Q: An exposed phenylalanine, flanked by arginines, marks this site on the sigma 54 modulation protein / S30EA ribosomal protein from Bythopirellula.

The target sequence is: MRLSTRFKGIDRSGNLQSLIERRIYFALSRFSPRVTSVSVVVEDINGDRGGIDKRCQISIKLDRKDELRVDATHADVEGAVSLAANRAGRIVQRKLELWRSAQRQCKHSQKPTEQYDDVIPTD

The starting minibinder, our first baseline, is: SEEELYKKLVKIFKEAFKKGDFELFKRRVRKLLKKLKVKYSESDIKTFLKEMRYYFKNRKDDPKEYMEEGINYIKGFSYFVMNQ

Here is the predicted structure of the unmutated complex.
Amino acid sequence: MRLSTRFKGIDRSGNLQSLIERRIYFALSRFSPRVTSVSVVVEDINGDRGGIDKRCQISIKLDRKDELRVDATHADVEGAVSLAANRAGRIVQRKLELWRSAQRQCKHSQKPTEQYDDVIPTD
Amino acid sequence: SEEELYKKLVKIFKEAFKKGDFELFKRRVRKLLKKLKVKYSESDIKTFLKEMRYYFKNRKDDPKEYMEEGINYIKGFSYFVMNQ
């Protein structure tokens, strides 16, 4: 899988780049080759530590052309990356499970689709 | 070493997964990490174990695929904790 990173209002550093790479690999490597590319954007929302002001957005492109997106905010960039990476792993797993369920549909009825809003705050 | 951790975790996983015994897996993983003095955050191990629990819970739906995904996750986890 290809990984790209973009920094908005945060200085790029080798330490931060390495952290992002390790977190993405930990969260998503188990789904290779189903994941074709991953884009990570880290941003300082207001340039001040006066609150939860670091954002990490992760966009994931799957081999069936689906694109998934998650984000997280945190007081520091490492926390935002960690939260977003964990959410990315969960949303990919759920998407793949929906694909597996659709393939099994012709043999028997599936239970009603679970609601997403109770598990993952996507809105 | 990363390869040694990976091999031992896979062995623990395969044995526990065949029995469907997540608590055995969890206990042996924590014991191994302590024995090898592997540094990890409690948050990271909880994340790993939560996702591994999912594979045990859904094991019957596709045991071959979930075993393979679990092994791949162990590879990613072994890399992550050994390269911090």

How is each mutant judged?

A: It is compared with the baseline, the best design so far. Every structure and outcome is computed rather than measured, resting on how a prediction model rates the interface.

Q: What does tryptophan in place of Phe48 do? That residue, in binder helix 3, rests against the target's Phe26.

A: Predicted binding is weaker. Tryptophan still meets Phe26, so its larger ring may simply fit less well.

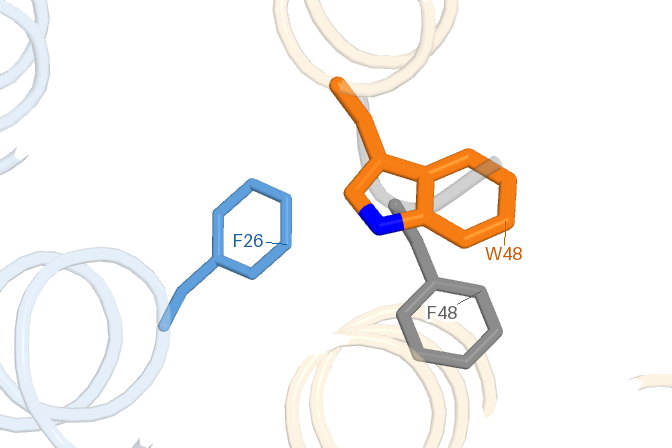
Tryptophan in place of Phe48 beside target Phe26, with the old side chain gray, the new one orange and target residues blue. Here and below, any dashes link polar atoms that lie close in one sampled model; the text goes by what most predictions agree on, which may be fewer bonds.

Q: And proline in place of Lys75, which only grazes target Tyr25 from helix 4?

A: The mutant ranks far worse, and the model cannot place it reliably. Proline probably disturbs the helix, though losing lysine may matter in itself.

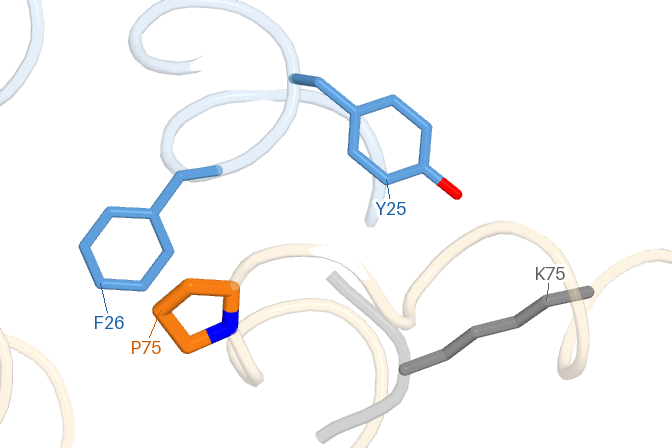
Proline in place of Lys75, overlaid on the baseline pose near target Tyr25 and Phe26.

Q: Take threonine in place of Asp44, tyrosine in place of Glu69 and leucine in place of Phe80. On the target, Asp44 forms a salt bridge with Arg23, Glu69 forms one with Arg100, and Phe80 lies against Arg22, Arg23 and Phe26.

A: Predicted binding is much weaker, with no dependable arrangement of the chains. Removing two acids from an arginine-rich interface is a plausible cause, but the three effects cannot be separated.

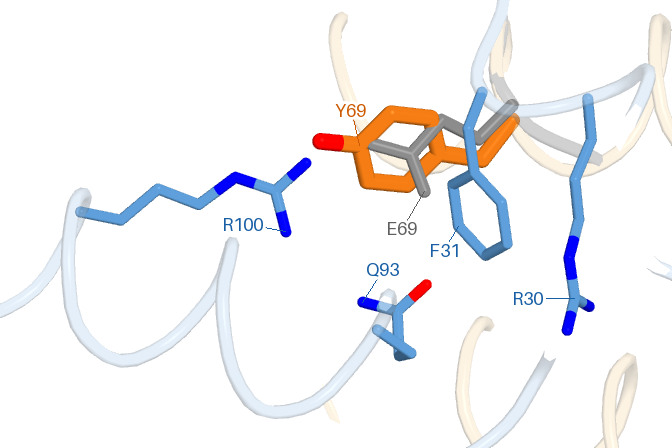
Tyrosine in place of Glu69, overlaid on the baseline pose near target Arg30, Phe31, Gln93 and Arg100.

Q: What about methionine in place of Tyr55, arginine in place of Glu69 and tyrosine in place of Phe77? Tyr55 hydrogen-bonds to target Arg30, Glu69 pairs with Arg100, and Phe77 touches Phe26.

A: This ranks worse. Met55 scarcely reaches Arg30, while Arg69 meets target Phe31 but puts a positive charge near Arg100. Tyr77 keeps the Phe26 contact, and binder Glu51 gains a hydrogen bond to target Gln93. Repulsion and the lost Arg30 bond may both contribute.

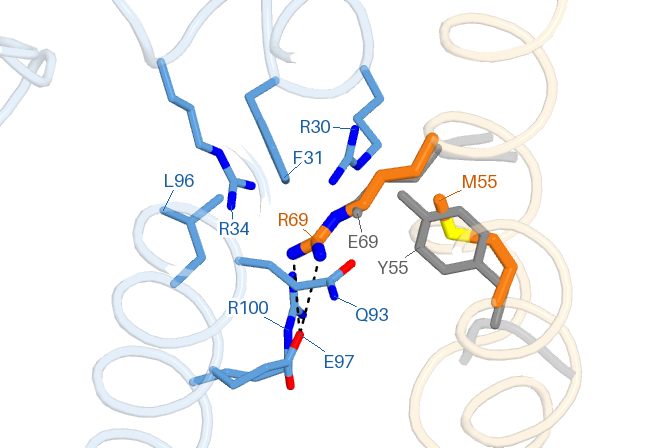
Arginine in place of Glu69 and methionine in place of Tyr55, with target residues including Arg30, Phe31 and Arg100.

Q: How does leucine in place of Asp44, the partner of target Arg23, fare alone?

A: It is predicted to bind far more weakly, and its placement is uncertain. Leucine cannot form the salt bridge, which suggests that the short acid matters here.

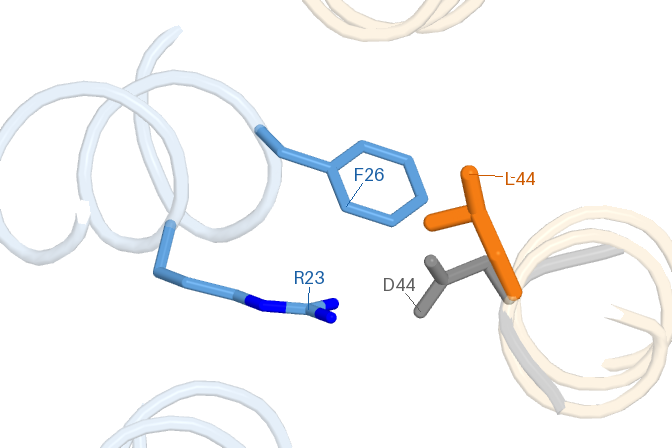
Leucine in place of Asp44, overlaid on the baseline pose near target Arg23 and Phe26.

Q: And glutamate in place of Asp44, facing the same arginine?

A: The predicted effect is strongly negative. Glu44 keeps the bridge and touches target Phe26, but the binder shifts. It gains contacts with target Arg22, Ser29 and Arg100, while losing Tyr54's contact with target Gln93 and the hydrogen bonds from Tyr55 to Arg30 and from Tyr66 to target Glu97. Length apparently matters as well as charge.

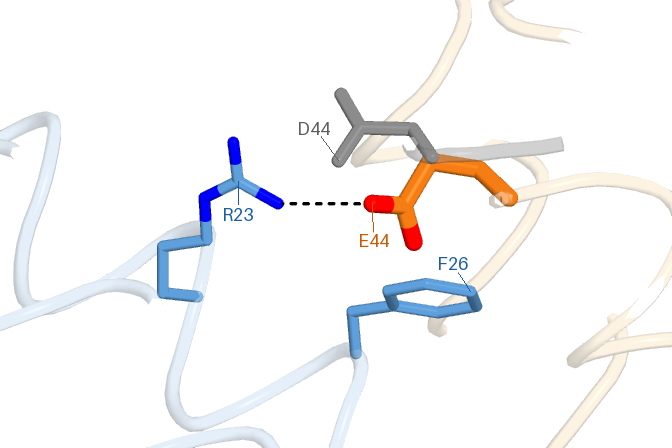
Glutamate in place of Asp44, with target Arg23 and Phe26.

Q: What follows from phenylalanine in place of Glu69, which bridges to target Arg100?

A: Predicted binding is far weaker. The ring only brushes target Arg30, Gln93 and Arg100, so a charge pair seems to be given up for very little packing.

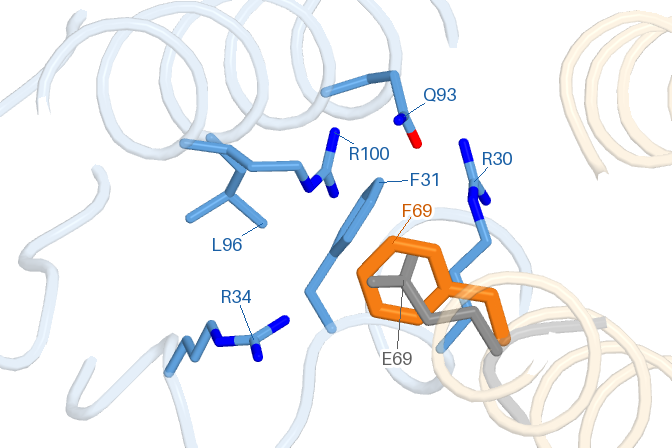
Phenylalanine in place of Glu69, with target residues including Arg30, Gln93 and Arg100.

Q: Consider leucine in place of Phe48, arginine in place of Tyr55 and tyrosine in place of Phe80. Both phenylalanines touch target Phe26, and Tyr55 bonds to Arg30.

A: The mutant ranks much worse and yields no trustworthy complex. An arginine facing Arg30 could be repelled, and packing around Phe26 could suffer, but neither effect is isolated.

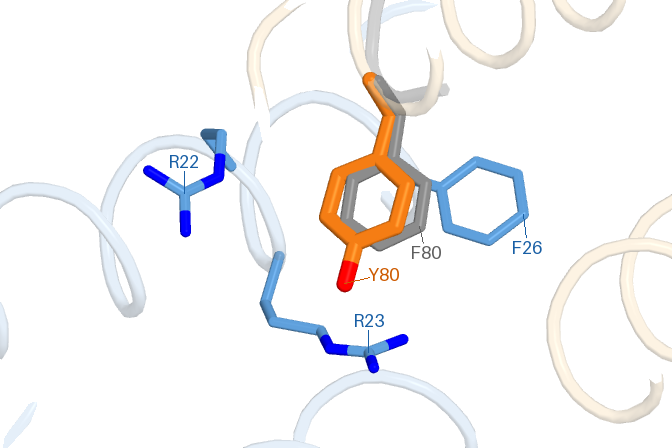
Tyrosine in place of Phe80, overlaid on the baseline pose near target Arg22, Arg23 and Phe26.

Q: What of tryptophan in place of Gly76, which lightly touches target Tyr25, Phe26 and Ser29?

A: It is predicted to bind much more weakly, with no reliable docking. Glycine probably lets helix 4 approach the target closely, leaving no room for a large ring.

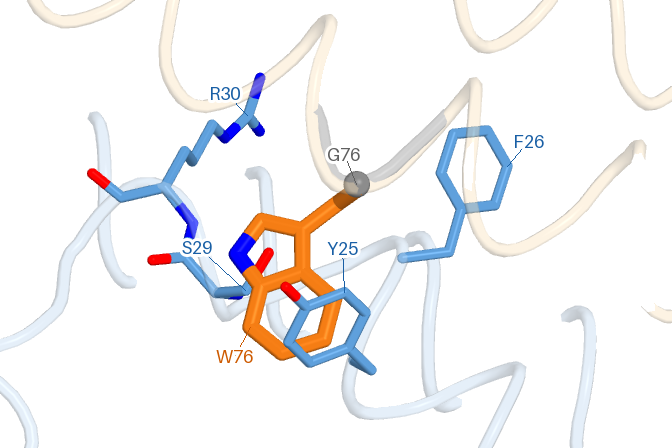
Tryptophan in place of Gly76, overlaid on the baseline pose near target Tyr25, Phe26, Ser29 and Arg30.

Q: Suppose we have aspartate in place of Glu65, leucine in place of Glu69 and histidine in place of Tyr73. Both glutamates pair with target Arg100, and Tyr73 leans on Phe26 and Arg30.

A: That ranks far worse. Asp65 keeps its bridge and His73 keeps both neighbours, while Leu69 exchanges its bridge for contact with target Phe31. Among other changes, binder Glu51 stops packing against Arg30. Losing the acid at 69 is a reasonable suspect, given the phenylalanine result, though the other substitutions may contribute.

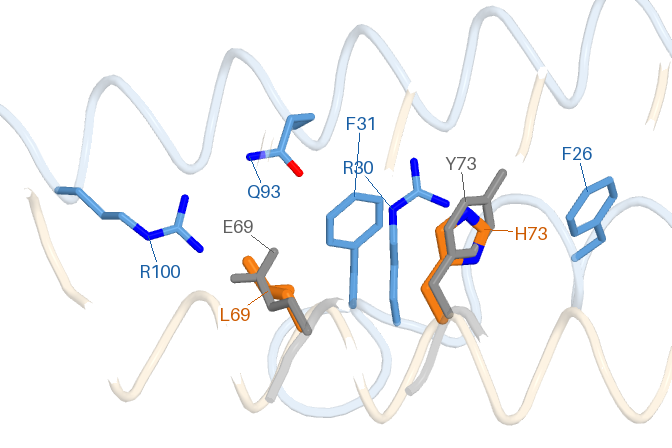
Leucine in place of Glu69 and histidine in place of Tyr73, with target residues including Phe26, Arg30, Phe31 and Arg100.

Q: What about glutamine in place of Asn72, phenylalanine in place of Tyr73 and tyrosine in place of Gly76? Asn72 and Tyr73 both touch target Arg30, and Gly76 lies near Ser29.

A: Predicted binding is much weaker, and the binder's position is uncertain. Crowding at 76 would agree with the tryptophan result, although this mutant cannot establish it.

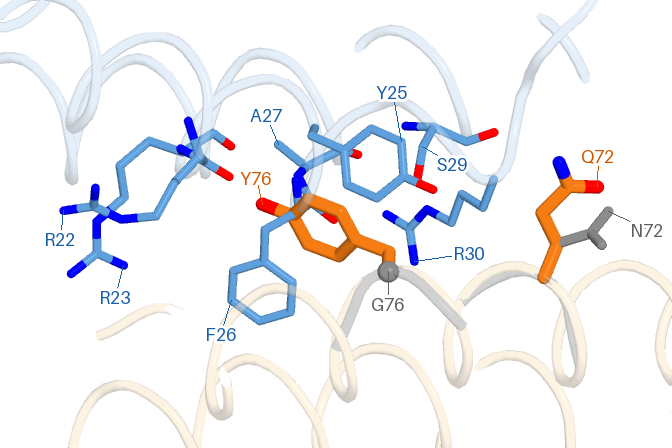
Tyrosine in place of Gly76 and glutamine in place of Asn72, overlaid on the baseline pose near target residues including Tyr25, Phe26, Ser29 and Arg30.

Q: And alanine in place of Tyr73, whose ring sits against target Phe26 and Arg30?

A: Predicted binding is stronger, and this becomes the baseline. Ala73 still touches Arg30. Binder Asp44 and Thr47 now meet Phe26, and Tyr55 settles against Arg30. Binder Lys50 no longer sits near the like-charged target Arg90, although Tyr66 loses its bond to Glu97. Removing the ring may let helix 3 fit more closely.

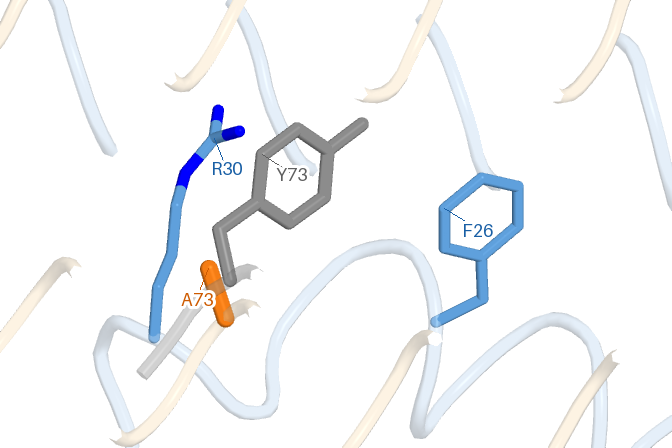
Alanine in place of Tyr73, with target Phe26 and Arg30.

Q: With Ala73 retained, take valine in place of Tyr40, glutamine in place of Glu51 and lysine in place of Asp61. Glu51 forms a salt bridge with target Arg30. Tyr40, in a loop, and Asp61, in helix 3, have no consistent target contact.

A: The mutant is predicted to bind more tightly, so all three join the baseline. Gln51 stays against Arg30 and hydrogen-bonds to the backbone of target Phe26. Lys61 bridges to target Glu97, despite lying near target Arg104, while Val40 makes no lasting contact. Binder Gly76 gains a backbone hydrogen bond with Ser29, and Tyr54 loses packing against Glu97. The new polar contacts plausibly help, but no single substitution can take the credit.

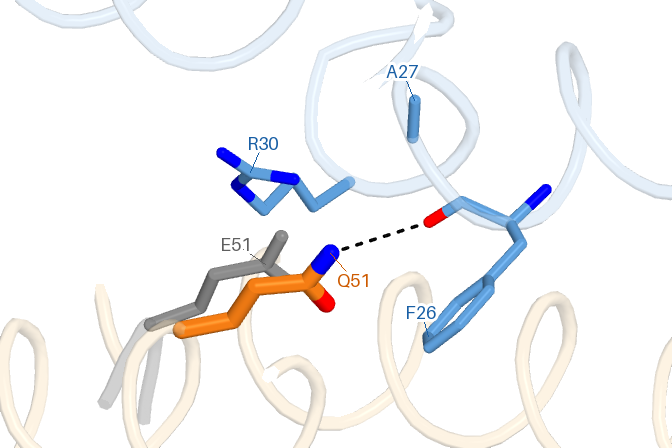
Glutamine in place of Glu51, with target Phe26, Ala27 and Arg30.

Q: How about glutamate in place of Tyr66, which now lies along target Arg100?

A: The predicted effect is negative. Glu66 hardly touches Arg100, although binder Gln51 gains a hydrogen bond to Arg30 and Tyr54 regains its packing against Glu97. The ring seems to offer more than an acid that forms no bridge.

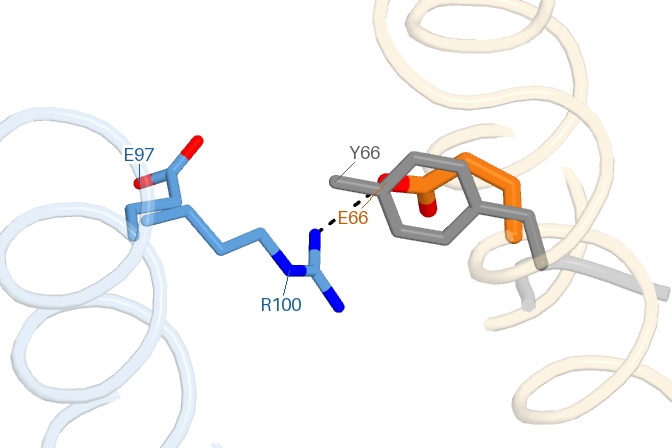
Glutamate in place of Tyr66, with target Glu97 and Arg100.

Q: What does glutamine in place of Ala73, next to target Arg30, do?

A: It ranks far worse. Gln73 touches Arg30 and hydrogen-bonds to it, but binder Gln51 loses its bond to the Phe26 backbone. As with tyrosine, bulk here may hinder the fit of helix 3.

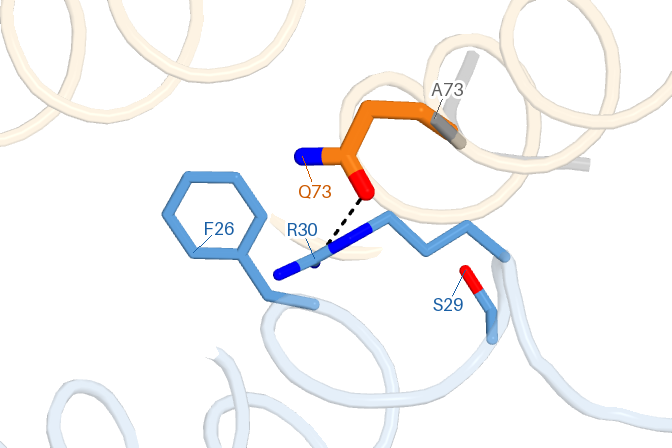
Glutamine in place of Ala73, with target Phe26, Ser29 and Arg30.

Q: And isoleucine in place of Glu69, glycine in place of Ala73 and tyrosine in place of Phe77? Their target partners are Arg100, Arg30 and Phe26, respectively.

A: Predicted binding is far weaker, and the modelled complex is too uncertain to interpret. Isoleucine cannot form a salt bridge and glycine may loosen the helix, but each substitution's share is unknown.

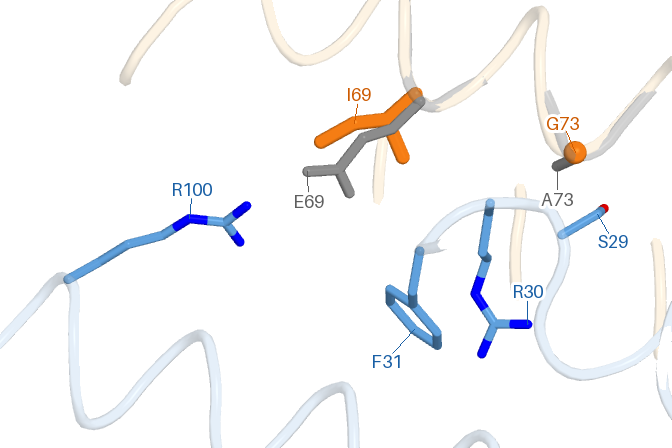
Isoleucine in place of Glu69 and glycine in place of Ala73, overlaid on the baseline pose near target Ser29, Arg30, Phe31 and Arg100.

Q: What happens with methionine in place of Lys75, at the edge of target Tyr25?

A: The mutant ranks much worse. The binder shifts, and Met75 has no consistent target partner. Both replacements of this lysine fare poorly, yet its slight contact does not explain why.

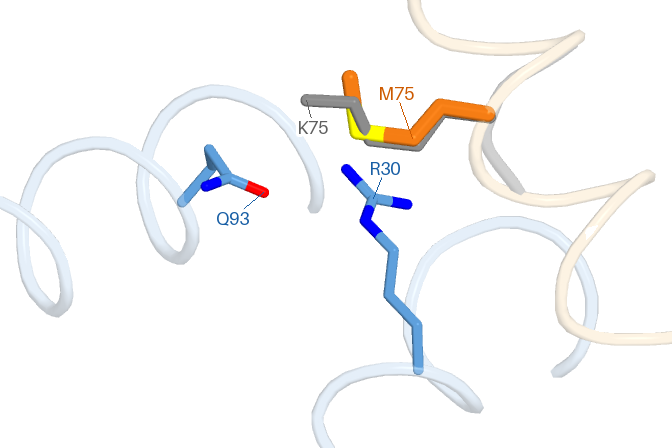
Methionine in place of Lys75, with the baseline binder overlaid on the new pose and target Arg30 and Gln93 drawn.

Q: Consider valine in place of Ala73, tyrosine in place of Phe80 and histidine in place of Asn83. Ala73 touches target Arg30, Phe80 spans Arg22, Arg23 and Phe26, and Asn83, in a loop, has a backbone hydrogen bond with Arg22.

A: The predicted effect is strongly negative. Val73 keeps its neighbour, but Tyr80 loses Arg23 and His83 only skims Arg22. The hydrogen bonds from binder Gln51 to Phe26 and Tyr55 to Arg30 also disappear. Bulk at 73 may again contribute, alongside the other two changes.

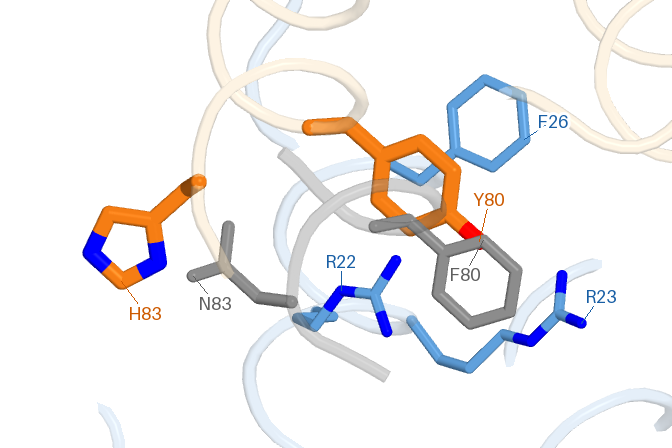
Tyrosine in place of Phe80 and histidine in place of Asn83, with target Arg22, Arg23 and Phe26.

Q: Which design is best overall?

A: The one carrying Val40, Gln51, Lys61 and Ala73. It ranks far better than the start, and its interface is predicted with confidence.

Its sequence is: SEEELYKKLVKIFKEAFKKGDFELFKRRVRKLLKKLKVKVSESDIKTFLKQMRYYFKNRKKDPKEYMEEGINAIKGFSYFVMNQ

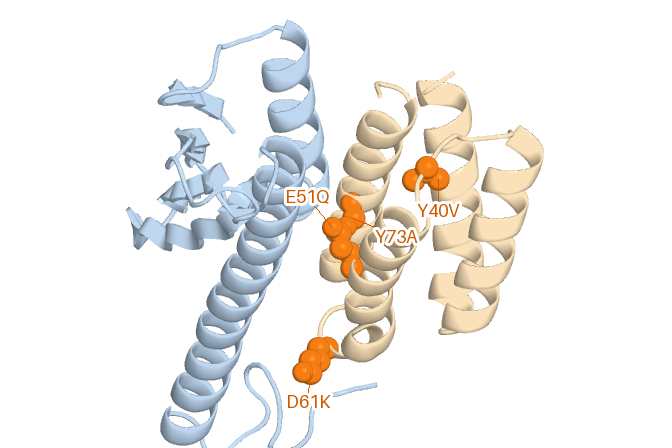
The whole final complex, with the target pale blue, the binder pale orange and side chains that differ from the start as orange spheres.

Q: So what does this target want from a binder?

A: The predictions favor surrounding target Phe26 with binder Thr47 and phenylalanines at 48, 77 and 80. They favor acids facing two target arginines: the short Asp44 for Arg23, and Glu65 and Glu69 for Arg100, with the Tyr66 ring alongside. Target Arg30 is met by the neutral Gln51, Tyr55, Asn72 and Ala73, and target Glu97 by Tyr54 and Lys61, though Gln51 and Lys61 are supported only as part of a group.

They also favor small residues where helix 4 nears the target, alanine at 73 and glycine at 76, and keeping Lys75. The things to avoid are bulk at 73 or 76, a larger ring at 48, a longer or uncharged residue at 44, and loss of the acid at 69.